# Substitutions in a minibinder against an alpha/beta hydrolase-fold protein

The target is an alpha/beta hydrolase-fold protein from Micromonosporaceae, possibly one domain of a larger chain. Its binding site consists of a beta strand with flanking helices and loops.

Target sequence: MLVGAEGDRLAWQPSGGDDPQRMVHEEIPAWCRKLGYDTDRMAAWGWSMGGYGALLLAEAYPGFVRAVAAFSPAVRPGDDVTGAAALLRGTPVGLWCGKQDSLYYNVRALEKQLPEKPAAGGYADGRHNFGYWSRCVPNAFDFVGGALRR

The binder has 65 residues, forming four strands and a helix, and its first strand pairs with the target's strand.

Starting binder sequence: MSDFIIILERPVPKKSEKAKEKVKREFRRLFEKSEGGKVAEIFVLMIPSKKKGKYRLVPVVRLER

Structure prediction before any mutation:
Amino acid sequence: MLVGAEGDRLAWQPSGGDDPQRMVHEEIPAWCRKLGYDTDRMAAWGWSMGGYGALLLAEAYPGFVRAVAAFSPAVRPGDDVTGAAALLRGTPVGLWCGKQDSLYYNVRALEKQLPEKPAAGGYADGRHNFGYWSRCVPNAFDFVGGALRR
Amino acid sequence: MSDFIIILERPVPKKSEKAKEKVKREFRRLFEKSEGGKVAEIFVLMIPSKKKGKYRLVPVVRLER
């Protein structure tokens, strides 16, 4: 753990010499090119801590992904994602969170900091679990697919 | 030209081909019910963390055009 007992919540947070955003930015395209694919059309997607990581990826490397789908991202006031939300300008964001999720008000605060209104998403009854997130997938996949084809 | 979705997942404490295959099946099932595109392949990369014994799990979904 980067600062001792912070657990998996911050698994995608850069700290010291560990930069998971840089690793993804470099290794995923390199691997795809090794398989013979171009890498011009990529999107990022994640639940909870992965949602935090997906947003942070787009903030760290503007233009790298064509869209972000984030579900109940593990954001908090004053974190790097919320604090640098202006860097998401020009990257469509889909944002989902259940109204009964403990992160709900933190995600609402993130939305207020976004430079552009979320292109997809919303707030519905649901908790911090895969039951709620699976219900969001059809709309999120439609959003991401559309953004990739542009 | 290929479409990719990079999925950022919970890290795992060790490399496991069994865990990779489980994740592939789960995401294929999940995306089969969607209208956003047709899943061509799902790959799973385990990117080593600088923390000893841990790996960052990155499923990558390739879509058919």

All structures and outcomes here are computed predictions, and none has been measured in a laboratory. Each mutant is made from, and compared with, the best design so far, called the reference.

## Pro11 to Leu

Pro11, in the binder's second strand, rests against target Ala11 and Met49. With leucine here, predicted affinity improves, and the mutant becomes the reference.

Leu11 keeps the contact with target Ala11 but loses Met49, so the contacts do not explain the gain. Leucine may suit the strand better, since proline restricts the backbone and lacks an amide hydrogen.

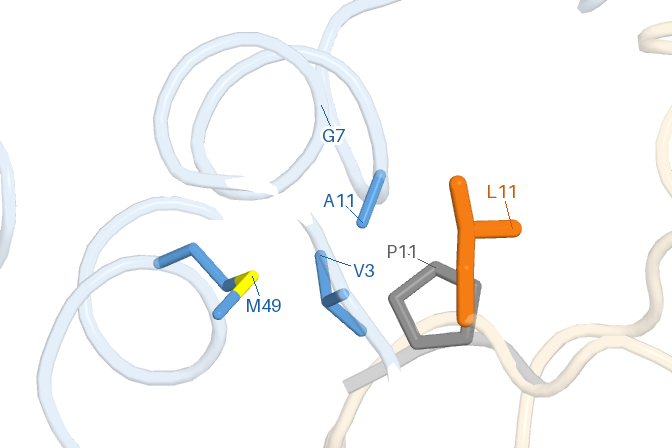
Pro11 to Leu, with the old side chain in gray, the new one in orange, and target residues including Ala11 and Met49 in blue. Here and below, any dashes link polar atoms that lie close in one sampled model; the text follows the consensus of the predictions, so the two can differ.

## Arg10 to Thr and Arg56 to Lys

Binder Arg10, in the second strand, grazes target Val3 and Trp12. Arg56, in the fourth, touches target Trp12 and Pro20, forms a salt bridge with Asp18 and hydrogen bonds to the Ala11 backbone. The computed verdict is a severely impaired binder, and the reference stands.

Thr10 meets target Met49, while Lys56 keeps the salt bridge but loses the hydrogen bond. Lysine may be unable to bridge partners as arginine's branched tip does, although either substitution could be responsible.

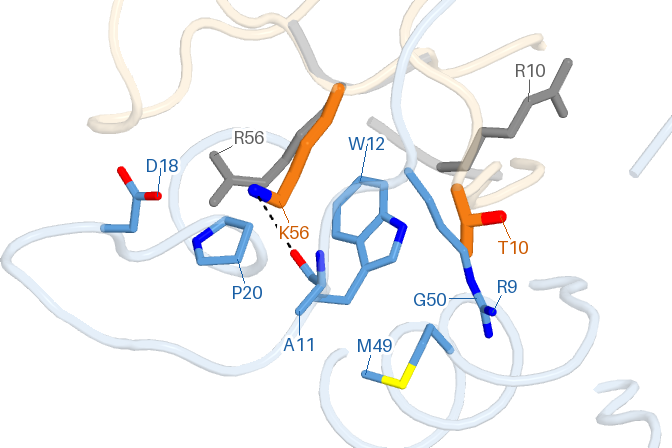
Arg10 to Thr and Arg56 to Lys, with target Ala11, Trp12, Asp18, Pro20 and Met49.

## Asp3 to Tyr

Asp3, in the binder's first strand, forms a salt bridge with target Arg41 and touches Leu148. Predicted binding with tyrosine holds about level, so the reference is unchanged.

Tyr3 lies against target Arg41, Leu148 and Arg149. The ring's broader packing probably offsets the lost charge pair.

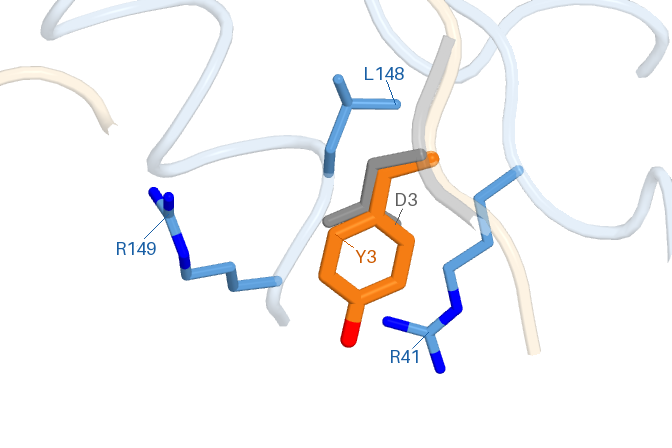
Asp3 to Tyr, with target Arg41, Leu148 and Arg149.

## Phe43 to Glu

Phe43, in the binder's third strand, covers target Trp31 and Leu35. Glutamate severely compromises predicted affinity and is not kept.

Glu43 only brushes target Leu35 and Tyr37, and binder Ser2, Ile6 and Leu30 also lose contacts. A carboxylate is costly to strip of water, which likely makes it a poor partner for this hydrophobic helix face.

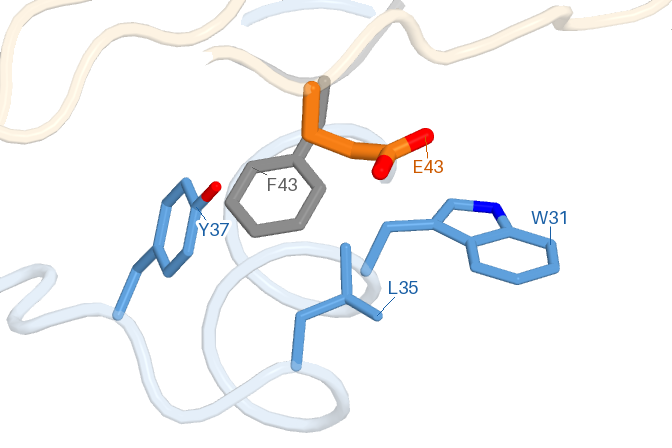
Phe43 to Glu, with target Trp31, Leu35 and Tyr37.

## Leu8 to Phe and Lys50 to Gln

Binder Leu8, just past the first strand, sits against target Trp12, Gly50 and Gly53. Lys50, in a binder loop, contacts target Gly17 and Asp18. The prediction is a roughly equivalent binder, and neither substitution is retained.

Phe8 preserves backbone pairing with target Trp45 and additionally reaches Val24, Ala54 and Leu57. Gln50 leaves target Gly17 and bonds to Asp18 through its backbone. The pocket appears to accept a larger hydrophobic group, though opposing effects could be cancelling.

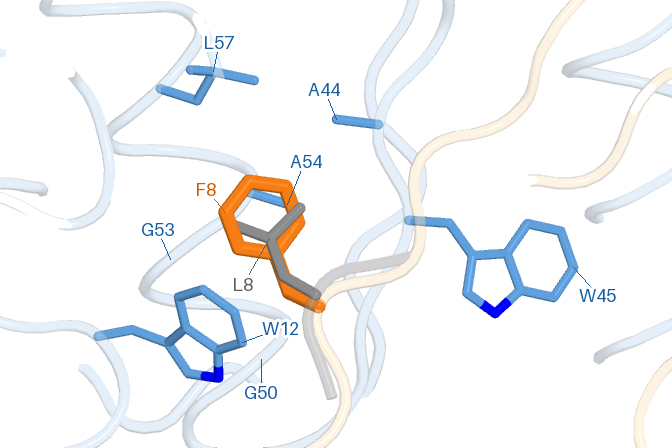
Leu8 to Phe, with target Trp12, Gly50, Gly53, Ala54 and Leu57.

## Ile7 to Tyr and Glu35 to His

Ile7, in the binder's first strand, lies against target Trp45, while binder loop residue Glu35 skims target Asp142. Predicted binding with the pair worsens sharply, and both are discarded.

His35 has no stable partner. Tyr7 contacts target Trp12, Val24 and Gly53 and pairs with the Trp45 backbone, much as binder Leu8 does in the reference. This suggests a disturbed strand alignment, but neither substitution is tested alone.

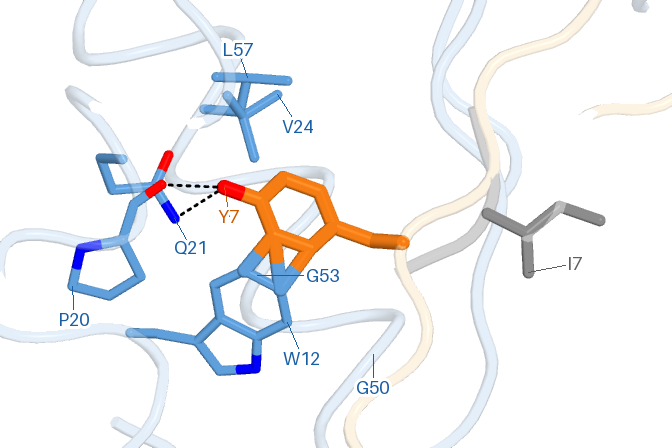
Ile7 to Tyr, with target Trp12, Val24 and Gly53.

## Arg65 to Pro

Arg65, the binder's C-terminal residue, has no lasting contact with the target. Predicted affinity with proline is essentially unaltered, and the reference stays.

Pro65 likewise finds no steady partner, which probably explains the indifference.

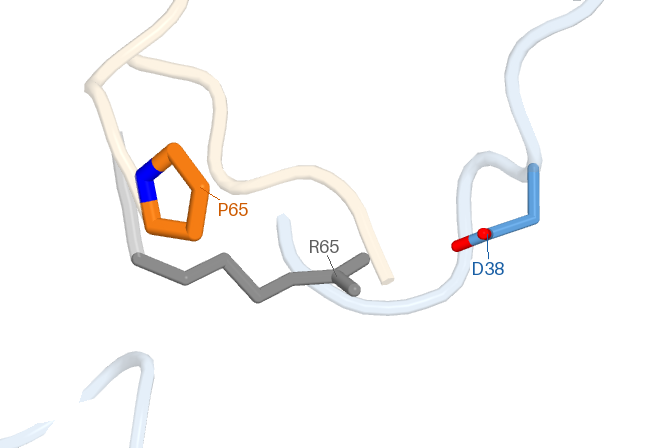
Arg65 to Pro, with target Asp38.

## Phe4 to Gln

Phe4, in the binder's first strand, nestles among target Cys32, Tyr37 and Met42, and its backbone pairs with Arg41 and Ala43. The mutant is predicted to be a greatly impaired binder and is dropped.

The complex can no longer be placed reliably, so no new contacts can be read. Plausibly, the buried ring anchors the strand in a way that a polar amide cannot.

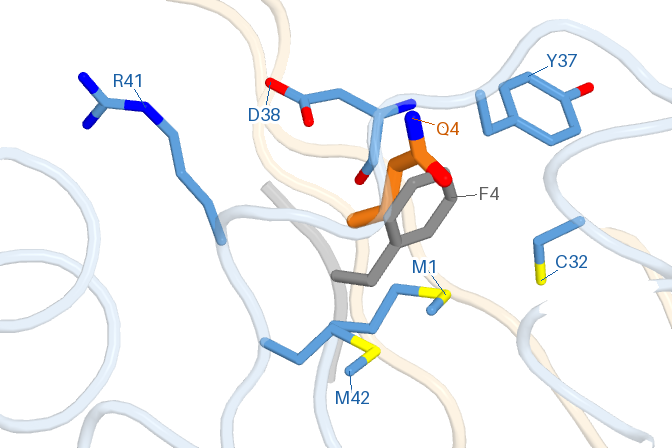
Phe4 to Gln, with target Cys32, Tyr37, Arg41 and Met42.

## Phe27 to Leu

Phe27, on the binder's helix, leans against target Trp47. Modelled binding with leucine holds, leaving the reference in place.

Leu27 scarcely reaches that tryptophan, and binder Leu30 loses target Phe130. The aromatic contact therefore seems to contribute little.

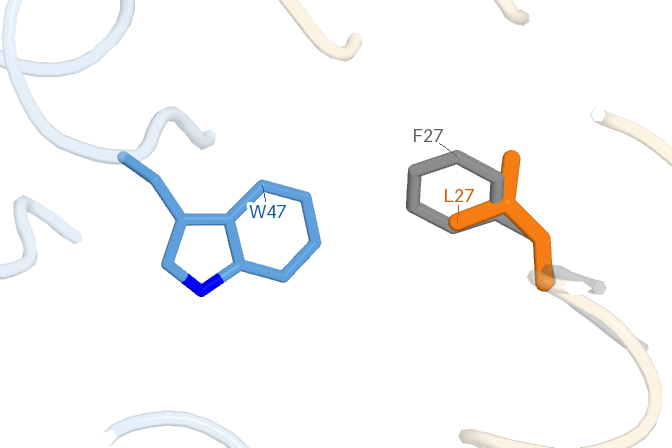
Phe27 to Leu, with target Trp47.

## Asp3 to Tyr and Arg65 to Pro

Two earlier substitutions now appear together. Binder Asp3 pairs with target Arg41 and touches Leu148, while the binder's terminal Arg65 lacks a steady partner. Predicted affinity improves, and this mutant, which also carries Leu11, becomes the reference.

Tyr3 again meets target Arg41, Leu148 and Arg149, and Pro65 grazes Arg149. Binder Ser2 gains a hydrogen bond to target Asp38, and binder Leu11 reaches target Leu10. Since each substitution is neutral alone, the gain seems to need both, perhaps because they settle the chain ends together.

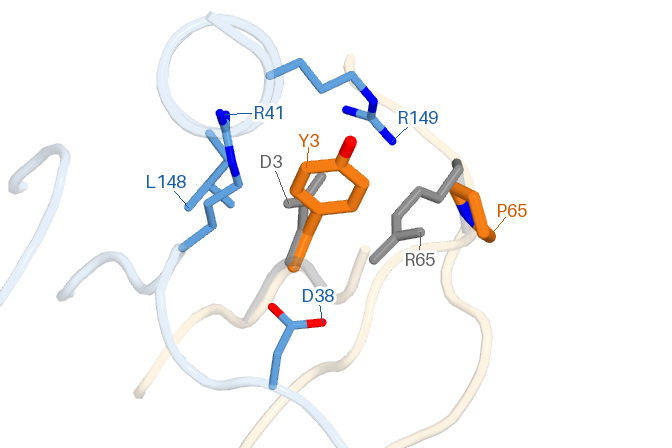
Asp3 to Tyr and Arg65 to Pro, with target Asp38, Arg41, Leu148 and Arg149.

## Ser2 to Asn and Leu45 to Ala

Ser2, near the binder's N terminus, touches target Tyr37 and bonds to Asp38 through both side chain and backbone. Binder Leu45, in the third strand, contacts target Ile28 and Trp31. The computed verdict is an impaired binder, so neither is kept.

Asn2 retains the side-chain bond but loses the backbone one, and Ala45 no longer reaches target Ile28. Reduced hydrophobic cover is a plausible cause, though the asparagine may share the cost.

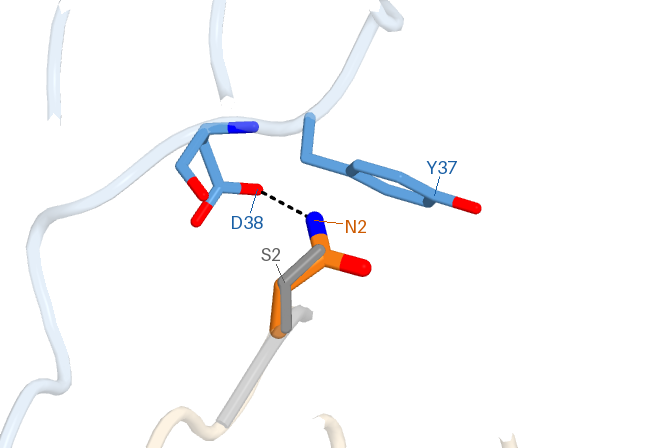
Ser2 to Asn, with target Tyr37 and Asp38.

## Arg56 to Ile

Binder Arg56 now hydrogen bonds to the backbone of target Leu10 and Ala11, alongside its salt bridge with Asp18. Predicted binding with isoleucine worsens, and arginine stays.

Ile56 preserves the packing against target Ala11, Trp12 and Pro20 but makes none of the polar links. Those links probably matter, consistent with the earlier lysine mutant, which also lacks bonding to this backbone.

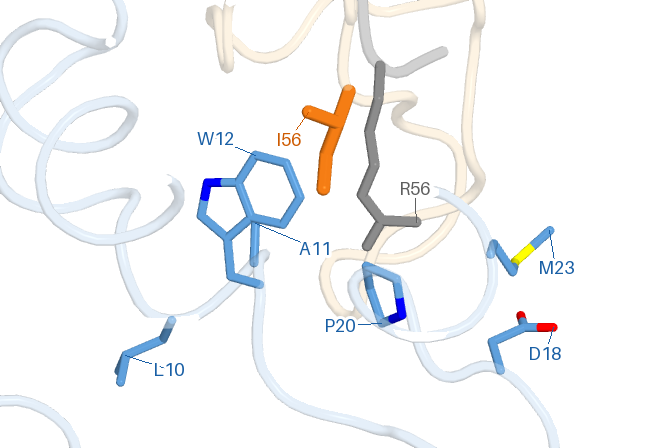
Arg56 to Ile, with target Leu10, Ala11, Trp12, Asp18 and Pro20.

## Leu8 to Asp and Arg62 to Lys

Binder Leu8 occupies the pocket at target Trp12, Gly50 and Gly53. Arg62, in the binder's fourth strand, hydrogen bonds to target Tyr37. Predicted affinity is heavily compromised, and the mutant is set aside.

The binder shifts on the target. Asp8 gives up the pocket and its pairing with target Trp45 for a backbone bond to Trp12, while Lys62 only skims target Tyr37. The pocket likely resists a buried charge, but the lysine's share is unknown.

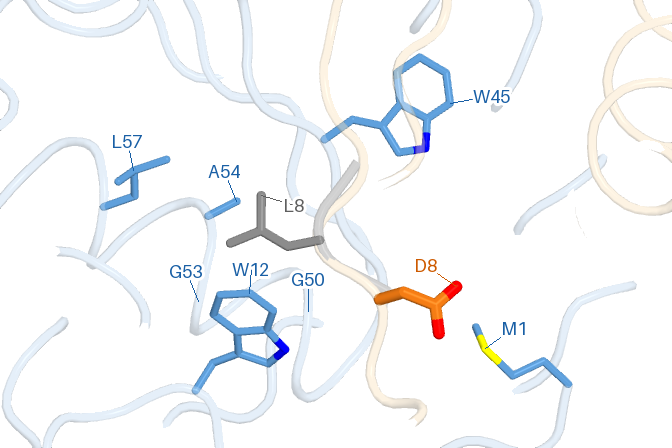
Leu8 to Asp, with target Trp12, Trp45, Gly50 and Gly53.

## Leu11 to Pro and Phe31 to Leu

Binder Leu11 now touches target Asp8, Leu10 and Ala11. Phe31, on the binder's helix, fits among target Trp45, Val137 and Phe141. The prediction is a much poorer binder, and the reference stands.

Pro11 keeps only target Ala11, and Leu31 only target Phe141. The earlier single substitution at position 11 suggests that proline accounts for part of the loss, and the missing ring at position 31 may add to it.

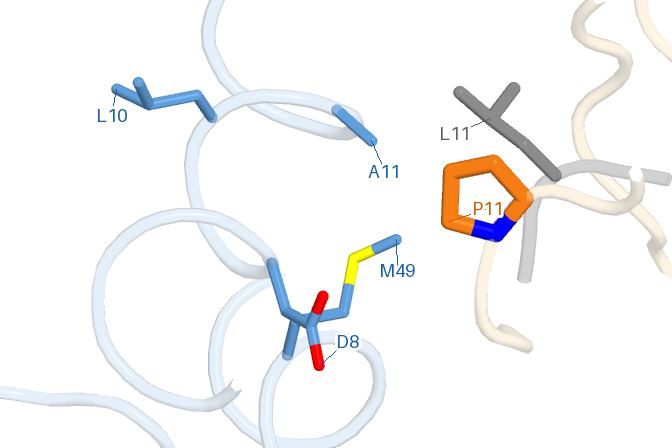
Leu11 to Pro, with target Asp8, Leu10, Ala11 and Met49.

## Leu11 to Tyr

Here binder Leu11, beside target Asp8, Leu10 and Ala11, changes alone. Binding with tyrosine is predicted to worsen, so leucine remains.

Tyr11 contacts only target Ala11, and binder Arg56 loses its bond to the backbone of target Leu10. As leucine outperforms both proline and tyrosine, a flexible aliphatic side chain of moderate size seems to fit best.

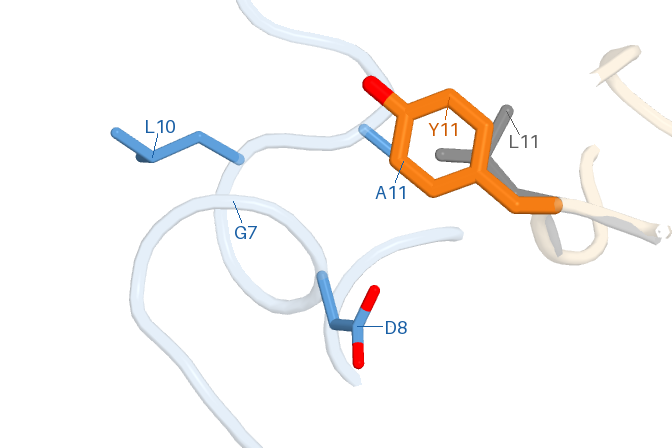
Leu11 to Tyr, with target Gly7, Asp8, Leu10 and Ala11.

## Leu63 to Tyr

Leu63, in the binder's fourth strand, rests against target Phe141. Tyrosine compromises predicted affinity and is not carried forward.

Tyr63 keeps that contact and adds target Leu148, but binder Ser2 loses its hold on target Tyr37 and Asp38. The larger ring may displace the binder's N terminus, costing more than it gains.

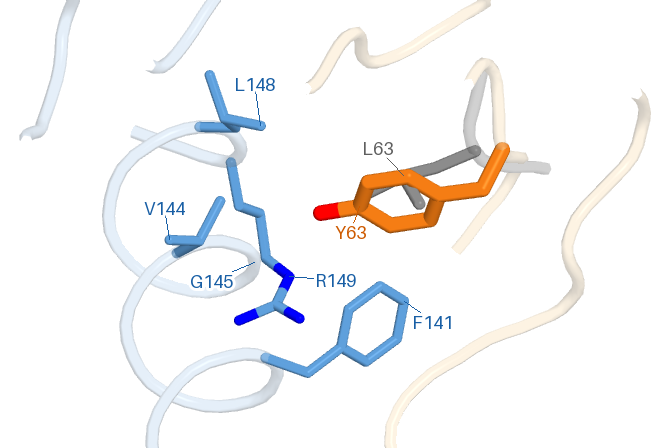
Leu63 to Tyr, with target Phe141, Val144 and Leu148.

## Ser34 to Ile

Ser34, in the loop after the binder's helix, touches target Phe141 and hydrogen bonds to Asp142. The isoleucine mutant is computed to be an impaired binder, and serine is retained.

Ile34 spreads over target Val137, Pro138 and Phe141 but has no hydroxyl for Asp142. Binder Ser2 and Ile6 also lose contacts. The added hydrophobic surface apparently does not repay these losses.

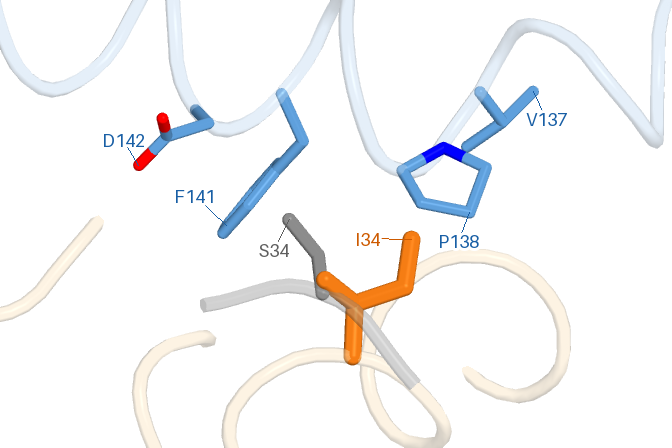
Ser34 to Ile, with target Val137, Pro138, Phe141 and Asp142.

## Tyr3 to Phe and Phe4 to Tyr

In the binder's first strand, Tyr3 contacts target Arg41, Leu148 and Arg149, while Phe4 contacts target Cys32, Tyr37 and Met42. Predicted binding holds when the rings are exchanged, and the reference is kept.

Phe3 has the same partners, suggesting that the hydroxyl there is dispensable. Tyr4 maintains strand pairing and trades contact with target Tyr37 for a hydrogen bond to the Asp38 backbone. At least in combination, both positions appear to tolerate the other ring.

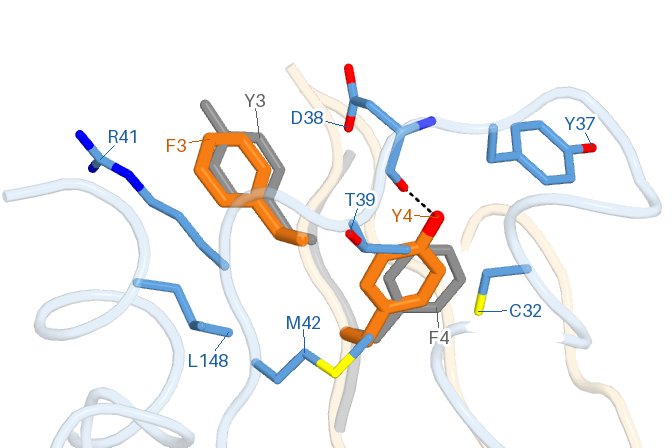
Tyr3 to Phe and Phe4 to Tyr, with target Cys32, Asp38, Arg41, Met42 and Leu148.

## The resulting design

The best design carries Pro11 to Leu, Asp3 to Tyr and Arg65 to Pro. It is predicted to bind far better than the starting design, and its interface is modelled with confidence.

Final binder sequence: MSYFIIILERLVPKKSEKAKEKVKREFRRLFEKSEGGKVAEIFVLMIPSKKKGKYRLVPVVRLEP

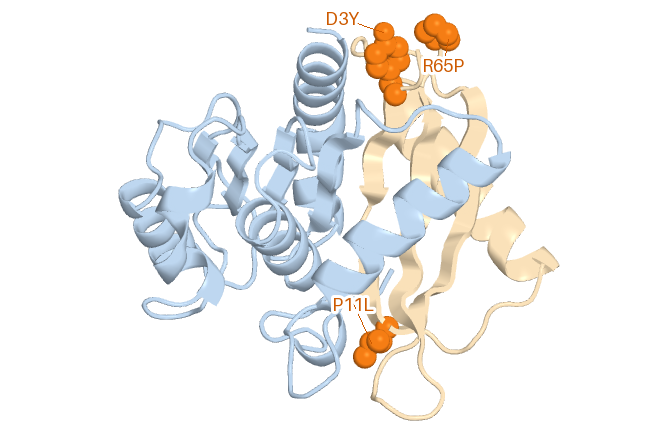
The whole complex, with the target in pale blue, the binder in pale orange and the side chains that differ from the start as orange spheres.

## What this target wants from a binder

The predictions favor a binder strand that pairs with the target backbone from Arg41 to Trp45 and carries hydrophobic side chains: an aromatic ring at position 4, isoleucine at 7, and leucine or phenylalanine at 8. Binder Phe43, probably helped by Leu45, covers the helix around target Trp31. On the other flank, binder Phe31 may be needed against target Trp45, Val137 and Phe141. The evidence for positions 7, 8, 31 and 45 comes only from paired substitutions.

Around this core, the predictions favor leucine at binder positions 11 and 63, arginine at 56 for target Asp18 and the nearby backbone, and serine at 34 for target Asp142. An aromatic residue at binder position 3 helps when paired with proline at 65, while position 27 tolerates leucine.

They disfavor charged or amide side chains in the hydrophobic core, tyrosine at binder positions 11, 63 and possibly 7, and proline at 11. Hydrophobic replacements for the hydrogen-bonding residues at 34 and 56 also lower predicted affinity, even when local packing is kept or extended.